# Fitting a nanobody to a UPF0102 protein

The target surface in this study is a stretch of helix and the strand beside it, where greasy side chains lie among arginines and exposed backbone. It belongs to SAMN04488068_2930, a UPF0102 protein from Gammaproteobacteria, and the binder is a 119-residue nanobody. All structures and binding outcomes here are computed, not measured.

Target sequence: MKGADAEDRALHYLQRQGLTLVRRNFRARGGEIDLVMRERDLLVLVEVRKRSSARYGDAAESVDARKRGRIVLAARWLLMQQPALARLATRFDVIAIDGDDRINWIRAAFDAGD

Starting nanobody: EVQLVESGGGLVQPGGSLRLSCAASGRIFGDLNMGWFRQAPGQEREFVALILAIGDATDYSDSAKGRFTISRDNAKNTVYLQMNSLKPEDTGVYFCAAMNLRNFNWDYWGQGTQVTVSS

Predicted starting complex, target first:
Amino acid sequence: MKGADAEDRALHYLQRQGLTLVRRNFRARGGEIDLVMRERDLLVLVEVRKRSSARYGDAAESVDARKRGRIVLAARWLLMQQPALARLATRFDVIAIDGDDRINWIRAAFDAGD
Amino acid sequence: EVQLVESGGGLVQPGGSLRLSCAASGRIFGDLNMGWFRQAPGQEREFVALILAIGDATDYSDSAKGRFTISRDNAKNTVYLQMNSLKPEDTGVYFCAAMNLRNFNWDYWGQGTQVTVSS
Repeated sequence: MKGADAEDRALHYLQRQGLTLVRRNFRARGGEIDLVMRERDLLVLVEVRKRSSARYGDAAESVDARKRGRIVLAARWLLMQQPALARLATRFDVIAIDGDDRINWIRAAFDAGD
Repeated sequence: EVQLVESGGGLVQPGGSLRLSCAASGRIFGDLNMGWFRQAPGQEREFVALILAIGDATDYSDSAKGRFTISRDNAKNTVYLQMNSLKPEDTGVYFCAAMNLRNFNWDYWGQGTQVTVSS
């Protein structure tokens, strides 16, 4: 499955869960956010990943840390462009799509406050 | 770790002005997104104004637009709220807040300063 197809599936899945799209494929200053969603008064920044297996959090943790840094960097610029979003509490989620095309929605997949 | 101390509150007549200050310490102030919130007796805390580290971009509540101005002085590690045309409805405790940039939540709060607008 190509990355654009995975993002489409993730977007439609999240919309069925009641979230609304704010921004898609936001890029700024070397950072990137796949989906910027809103759940009521919560800003949800989503990374969409496709894997050959349904593994999460193992040997990929160091690669995920680099992507986490890029997401945080992009979020700072997103807020600069849309300052009203800074009123909202923010959560970082992952949508993982495995080799069987099953969607695993991982809420609060990382939080620097923990 | 960020410590925030508000000052400048007081009693003022309707139509008057006050300037609130919030001194920040502990982290490099220029990297912080800063905000002002307020709470009237018996009500939930509400957003007033924010200023972002990047570009000094700002946002205001509907009740603050046109009357209040948020600004920052990075040399003094201080954020200000200039409040003009004050109304009795502006009465409350005003809190300075700073955003935790790892999770983008308003995690750091001062103790608050009282603003009272009455005749």

Numbering runs sequentially along each chain, without an antibody scheme. Edits always refer to the nanobody, whose binding loops are CDR1, CDR2 and CDR3. Each variant is built on and compared with the incumbent, the best design so far.

## 1. D31E and A53T

Problem: Do D31E in CDR1 and A53T in CDR2 give the target a stronger partner?

Solution: No, an equivalent one is predicted, and the incumbent stays. D31 grazes the target's R76, while the longer E31 finds no steady contact. Position 53 goes the other way, from no steady contact to brushing R76. Trading such marginal touches seems to matter little.

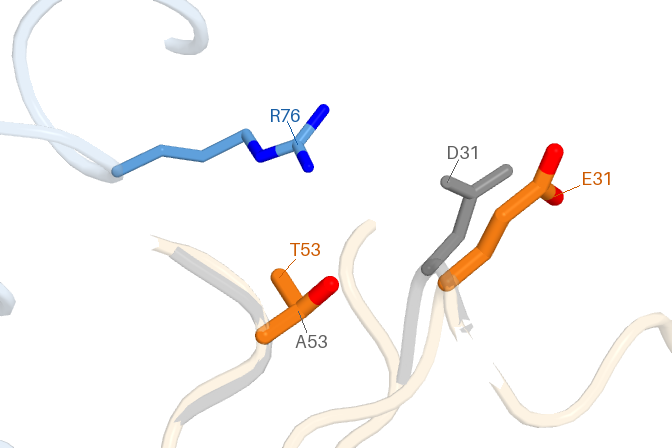
D31E and A53T beside the target's R76, with old side chains gray, new ones orange and target residues blue. Here and below, any dashes link polar atoms that lie close in one sampled model; the text follows the consensus of the predictions, so the two can differ.

## 2. N100W, R102H and N105P

Problem: Do the CDR3 edits N100W, R102H and N105P weaken or strengthen the grip?

Solution: They weaken it greatly in the prediction, leaving no reliable pose. N100 has no steady contact and R102 only light ones, but N105 hydrogen-bonds to the backbone of the target's T90. Proline cannot supply that bond and restricts the loop, making it a plausible but unproven culprit.

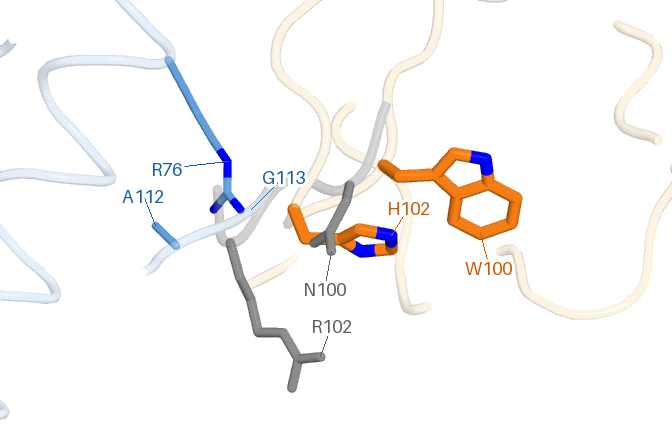
R102H and N100W with the target's R76, A112 and G113.

## 3. L50F and A53Y

Problem: Do L50F and A53Y in CDR2 damage binding?

Solution: They do; predicted binding suffers badly, and the model cannot place the nanobody with confidence. L50 rests against the target's small A86, while A53 has no steady partner. Both edits add an aromatic ring, which may crowd the interface or distort the loop.

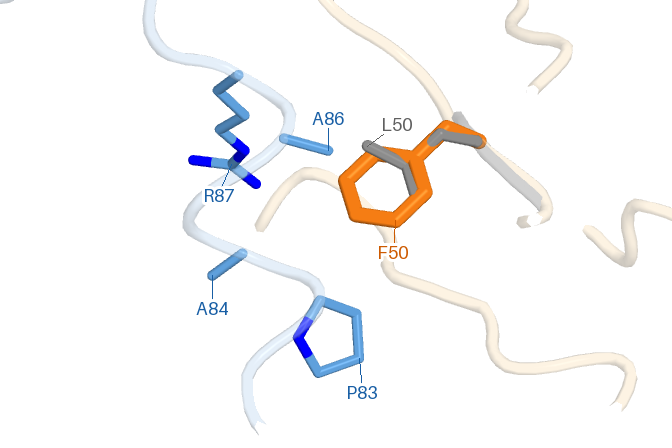
L50F with the target's P83, A84, A86 and R87.

## 4. D59L and F104N

Problem: With D59L in CDR2 and F104N in CDR3, would the binder hold on more firmly?

Solution: No, far less firmly, the model predicts, and no convincing pose emerges. D59 forms a salt bridge with the target's R87, and F104 nestles among the target's V72, A75, R76, L79, T90 and F92. Leucine removes the charge, while asparagine brings a polar group to a largely greasy patch. Either could explain the loss.

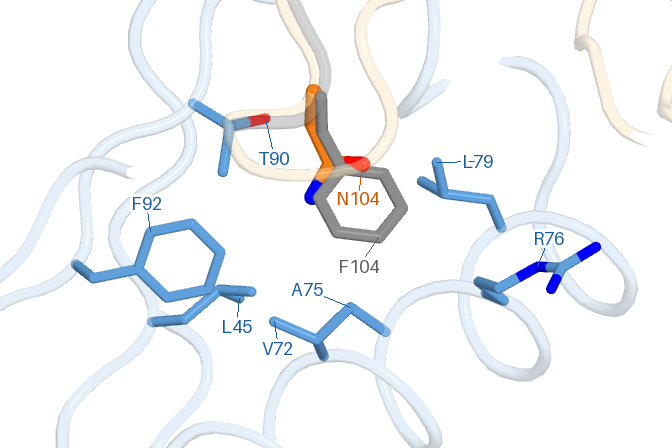
F104N, laid onto the incumbent's pose, with target residues including V72, L79 and F92.

## 5. A53Y, D59W and F104K

Problem: Good or bad for binding: A53Y, D59W and F104K?

Solution: Very bad, by prediction, with no dependable pose. Tryptophan cannot replace D59's salt bridge to the target's R87, and lysine puts a charge where F104 lies against hydrophobic side chains. The added bulk at position 53 may also contribute.

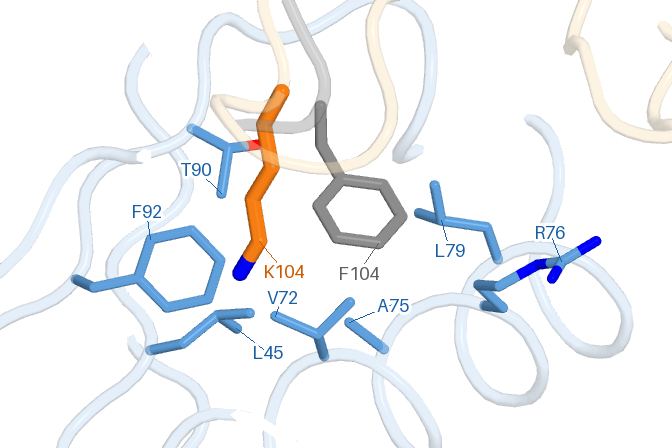
F104K, laid onto the incumbent's pose, with target residues including V72, A75 and L79.

## 6. L101F and R102Y

Problem: Do L101F and R102Y in CDR3 give the target a stronger partner?

Solution: Yes, a stronger one is predicted, and this variant becomes the incumbent. L101 only skims the target's V72 and R76, whereas F101 packs against both. Y102 stays peripheral, like the arginine before it. Elsewhere, D31 gains a backbone hydrogen bond to the target's R76, and A57 settles against the target's M80. The broad ring at 101 may help seat the binder, though neither edit is tested alone.

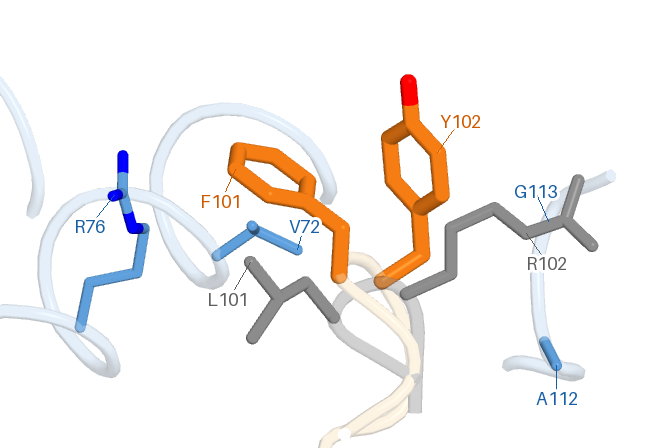
R102Y and L101F with the target's V72, R76, A112 and G113.

## 7. M99K and Y102R

Problem: Do M99K and Y102R in CDR3 loosen or tighten the grip?

Solution: They loosen the modelled grip, so the incumbent stays. K99 hydrogen-bonds to the target's backbone at A86 and L88 but gives up methionine's packing on L79. R102 leans on the target's G113, while F101's packing and D31's bond to the target's R76 disappear. The new contacts apparently fail to repay those losses.

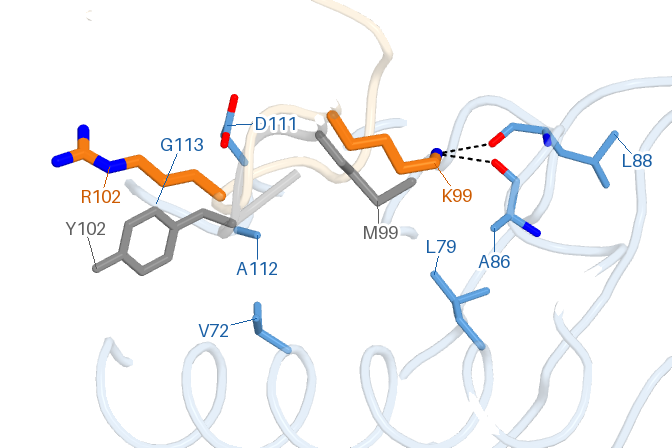
Y102R and M99K with target residues including L79, A86, L88 and G113.

## 8. G55R, N103I and N105D

Problem: Is binding harmed by G55R in CDR2 with N103I and N105D in CDR3?

Solution: It is; computed binding falls sharply. Position 55 still just grazes the target's M80, and I103 gains packing on the target's A112. D105, however, loses the bond to the target's T90 backbone, perhaps because aspartate lacks asparagine's hydrogen-bond donor. Contacts made by the binder's D31, A57 and M99 also drop away.

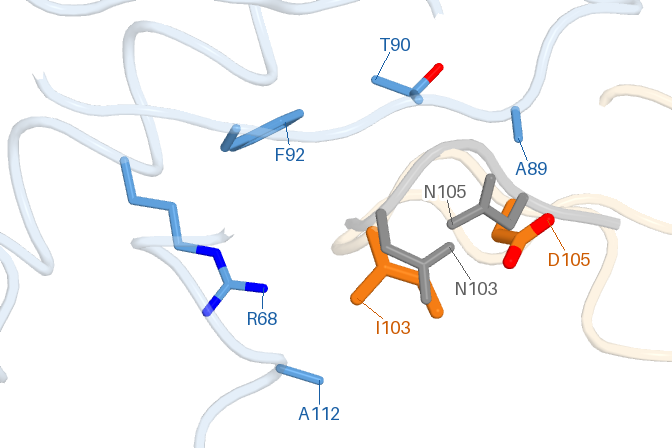
N103I and N105D with target residues including T90, F92 and A112.

## 9. L52I and Y102D

Problem: Would L52I in CDR2 and Y102D in CDR3 make for a firmer hold?

Solution: No, the predicted hold is about as firm as before, and the incumbent stays. I52 keeps leucine's packing on the target's L79 and P83 and adds M80. D102 makes backbone-to-backbone hydrogen bonds with the target's A112 and G113. The contacts do not explain why these additions bring no benefit.

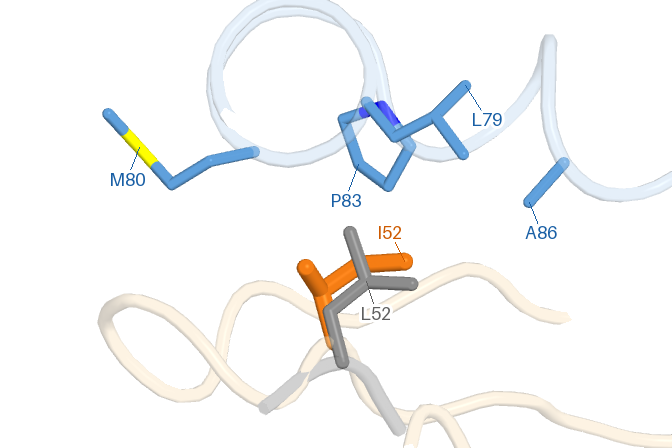
L52I with the target's L79, M80, P83 and A86.

## 10. I28T, N100D and Y102R

Problem: Good or bad for binding: I28T in CDR1 with N100D and Y102R in CDR3?

Solution: Bad, the model predicts. Position 28 has no steady contact either way. D100 loses a faint touch on the target's G113, where R102 now packs. The clearer losses are indirect: D31's bond to the target's R76 and M99's packing on the target's L79. The edits may shift how the loops sit.

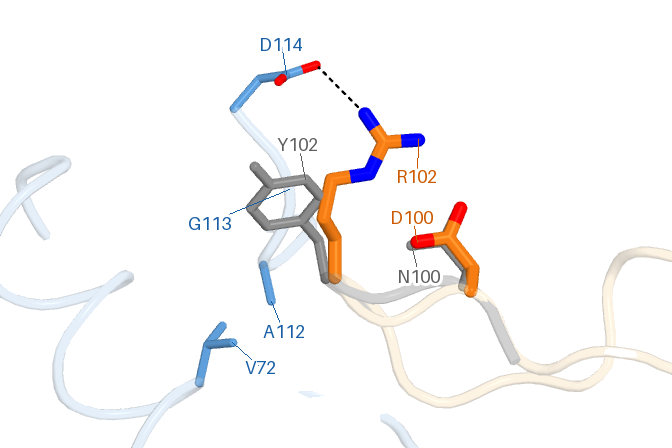
Y102R and N100D with the target's V72, A112, G113 and D114.

## 11. N100Q and F101Y

Problem: Do N100Q and F101Y in CDR3 make the nanobody a stronger partner?

Solution: No, a weaker one is expected. Q100 has no steady contact, and Y101 merely brushes the target's V72, where phenylalanine packs on V72 and R76. Again D31 loses its bond to the target's R76, and M99 leaves the target's L79. The extra hydroxyl may fit poorly, but N100Q could share the blame.

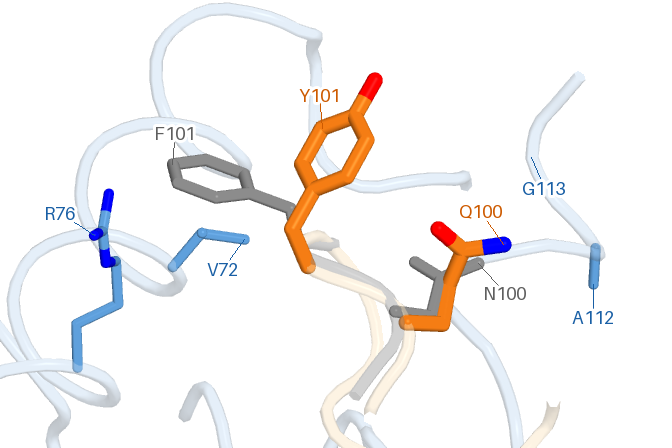
F101Y and N100Q with the target's V72, R76, A112 and G113.

## 12. L50G, G55F and F101E

Problem: Do L50G, G55F and F101E weaken or strengthen the grip?

Solution: They weaken the predicted grip severely, and no trustworthy pose remains. Glycine removes the side chain covering the target's A86, and glutamate replaces the ring lying on the target's V72 and R76. Replacing the flexible G55 may also strain CDR2.

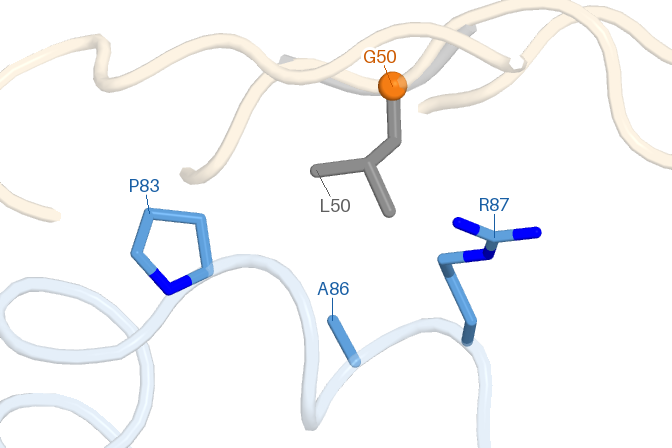
L50G, laid onto the incumbent's pose, with the target's P83, A86 and R87.

## 13. F101N, Y102R and F104L

Problem: Do F101N, Y102R and F104L in CDR3 damage binding?

Solution: They don't; predicted binding improves, and this variant becomes the incumbent. N101 and R102 touch the target only lightly, so a ring at 101 is not essential. L104 keeps the packing on the target's V72, A75 and T90, gives up R76, L79 and F92, and adds a backbone hydrogen bond to T90. A smaller hydrophobic side chain may let the loop approach the strand more closely, though no variant isolates it.

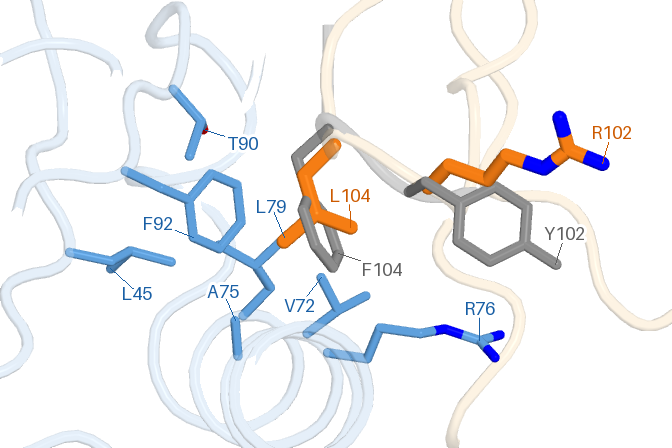
F104L and Y102R with target residues including V72, A75, T90 and F92.

## 14. D59S and N105D

Problem: With D59S and N105D, would the binder cling more firmly?

Solution: No, much less firmly in the model, so the incumbent stays. S59 still meets the target's P83 but loses A84 and the R87 salt bridge, and the binder's Y60 loses its backbone bond to R87. D105 only grazes the target's T90. Polar anchors fail in both loops, which probably accounts for the large drop.

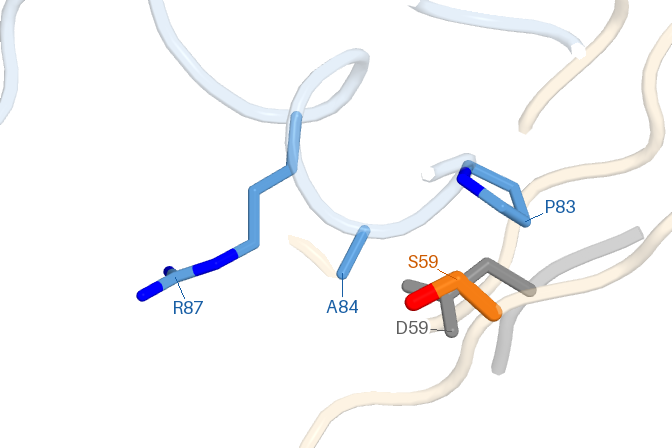
D59S with the target's P83, A84 and R87.

## 15. T58D, N101D and N103P

Problem: Good or bad for binding: T58D in CDR2 with N101D and N103P in CDR3?

Solution: Decidedly bad for predicted binding. Both aspartates keep the faint contacts of their predecessors, and P103 gains packing on the target's F92. But D31 loses a salt bridge with the target's R76, while A57 and L104 lose packing on the target's M80 and T90, respectively. Proline may reshape CDR3, or the added charges may disturb the fit.

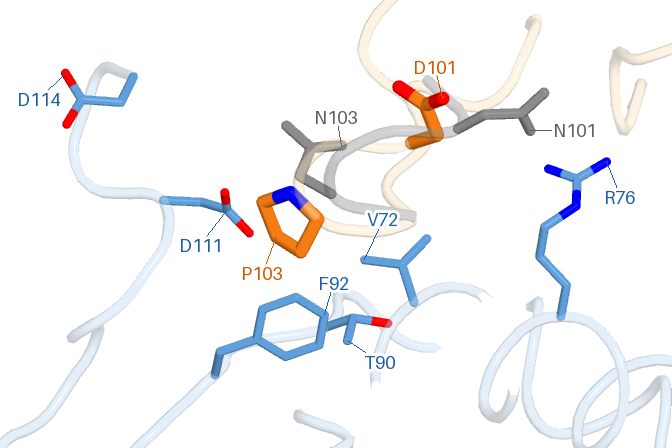
N103P and N101D with target residues including V72, R76, T90 and F92.

## 16. A57I, T58I and N105H

Problem: Do A57I, T58I and N105H give the target a stronger partner?

Solution: No, the model predicts a weaker one, bound in a different pose. Position 57 moves from the target's M80 to G69 and L73, and I58 has no steady contact. H105 bonds to the target's backbone at A86 instead of T90. These contacts probably reflect the whole binder moving, so they say little about individual edits.

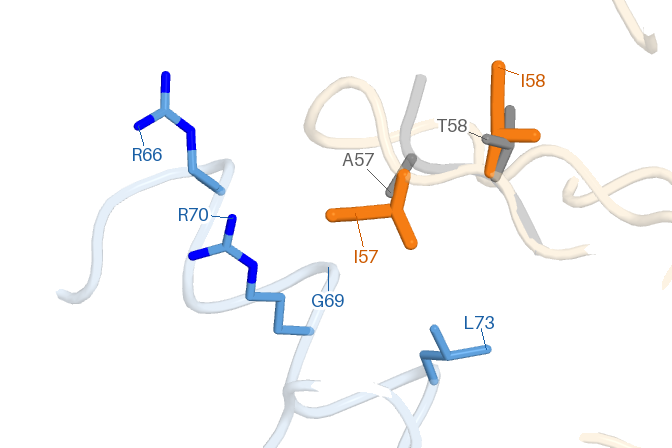
A57I and T58I with the target's R66, G69, R70 and L73, the old binder laid onto the new pose.

## 17. T58H, D59E and L104N

Problem: Do T58H, D59E and L104N loosen or tighten the grip?

Solution: They loosen the computed grip drastically, leaving the pose uncertain. T58 only skirts the target's P83. E59 keeps the charge, but its extra length may misalign the salt bridge to the target's R87. N104 brings a polar side chain to the target's greasy V72 and A75. Because every polar replacement at 104 comes with an edit at 59, their effects cannot be separated.

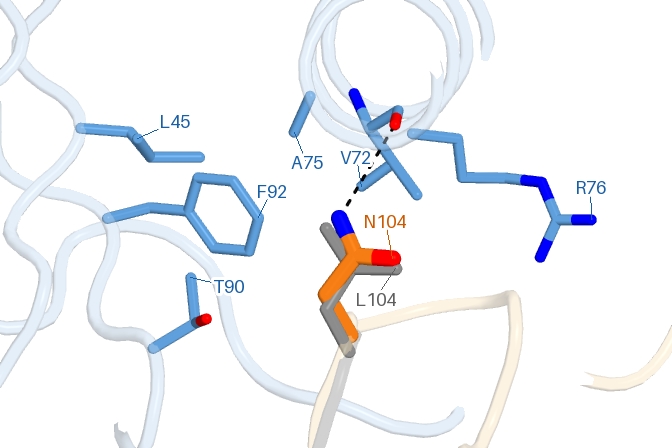
L104N with target residues including V72, A75, T90 and F92.

## What this target wants

The best design is variant 13, predicted to bind far better than the start, with a confidently modelled interface. Since position 102 returns to arginine, its net edits are just L101N and F104L.

Final nanobody: EVQLVESGGGLVQPGGSLRLSCAASGRIFGDLNMGWFRQAPGQEREFVALILAIGDATDYSDSAKGRFTISRDNAKNTVYLQMNSLKPEDTGVYFCAAMNNRNLNWDYWGQGTQVTVSS

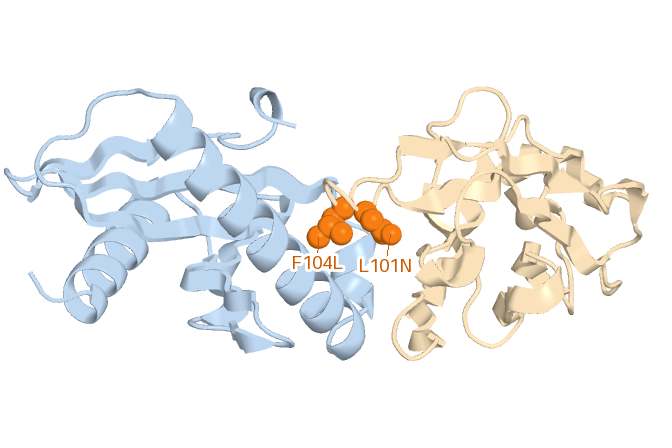
The final complex, with the target pale blue, the binder pale orange and side chains that differ from the start as orange spheres.

The predictions favor hydrophobic cover for the target's helical face. The binder's L50, L52, I54, A57 and M99 supply it from R76 to A86 of the target. Position 104 suits a hydrophobic side chain against the target's V72 and A75, with leucine in the best design.

They also favor polar anchors around that cover. The binder's D31 and D59 pair with the target's R76 and R87, and the binder's F47 and Y60 also engage R87. N105 and W106 hydrogen-bond to the target's backbone at T90 and A86, respectively. Positions 52 and 102 show some tolerance for change.

Although the edits come in groups, the predictions argue against replacing D59 or N105, making 104 polar or charged, sharply resizing L50, or putting proline at 103 or 105. New contacts at the rim are not worth pursuing at the expense of these anchors.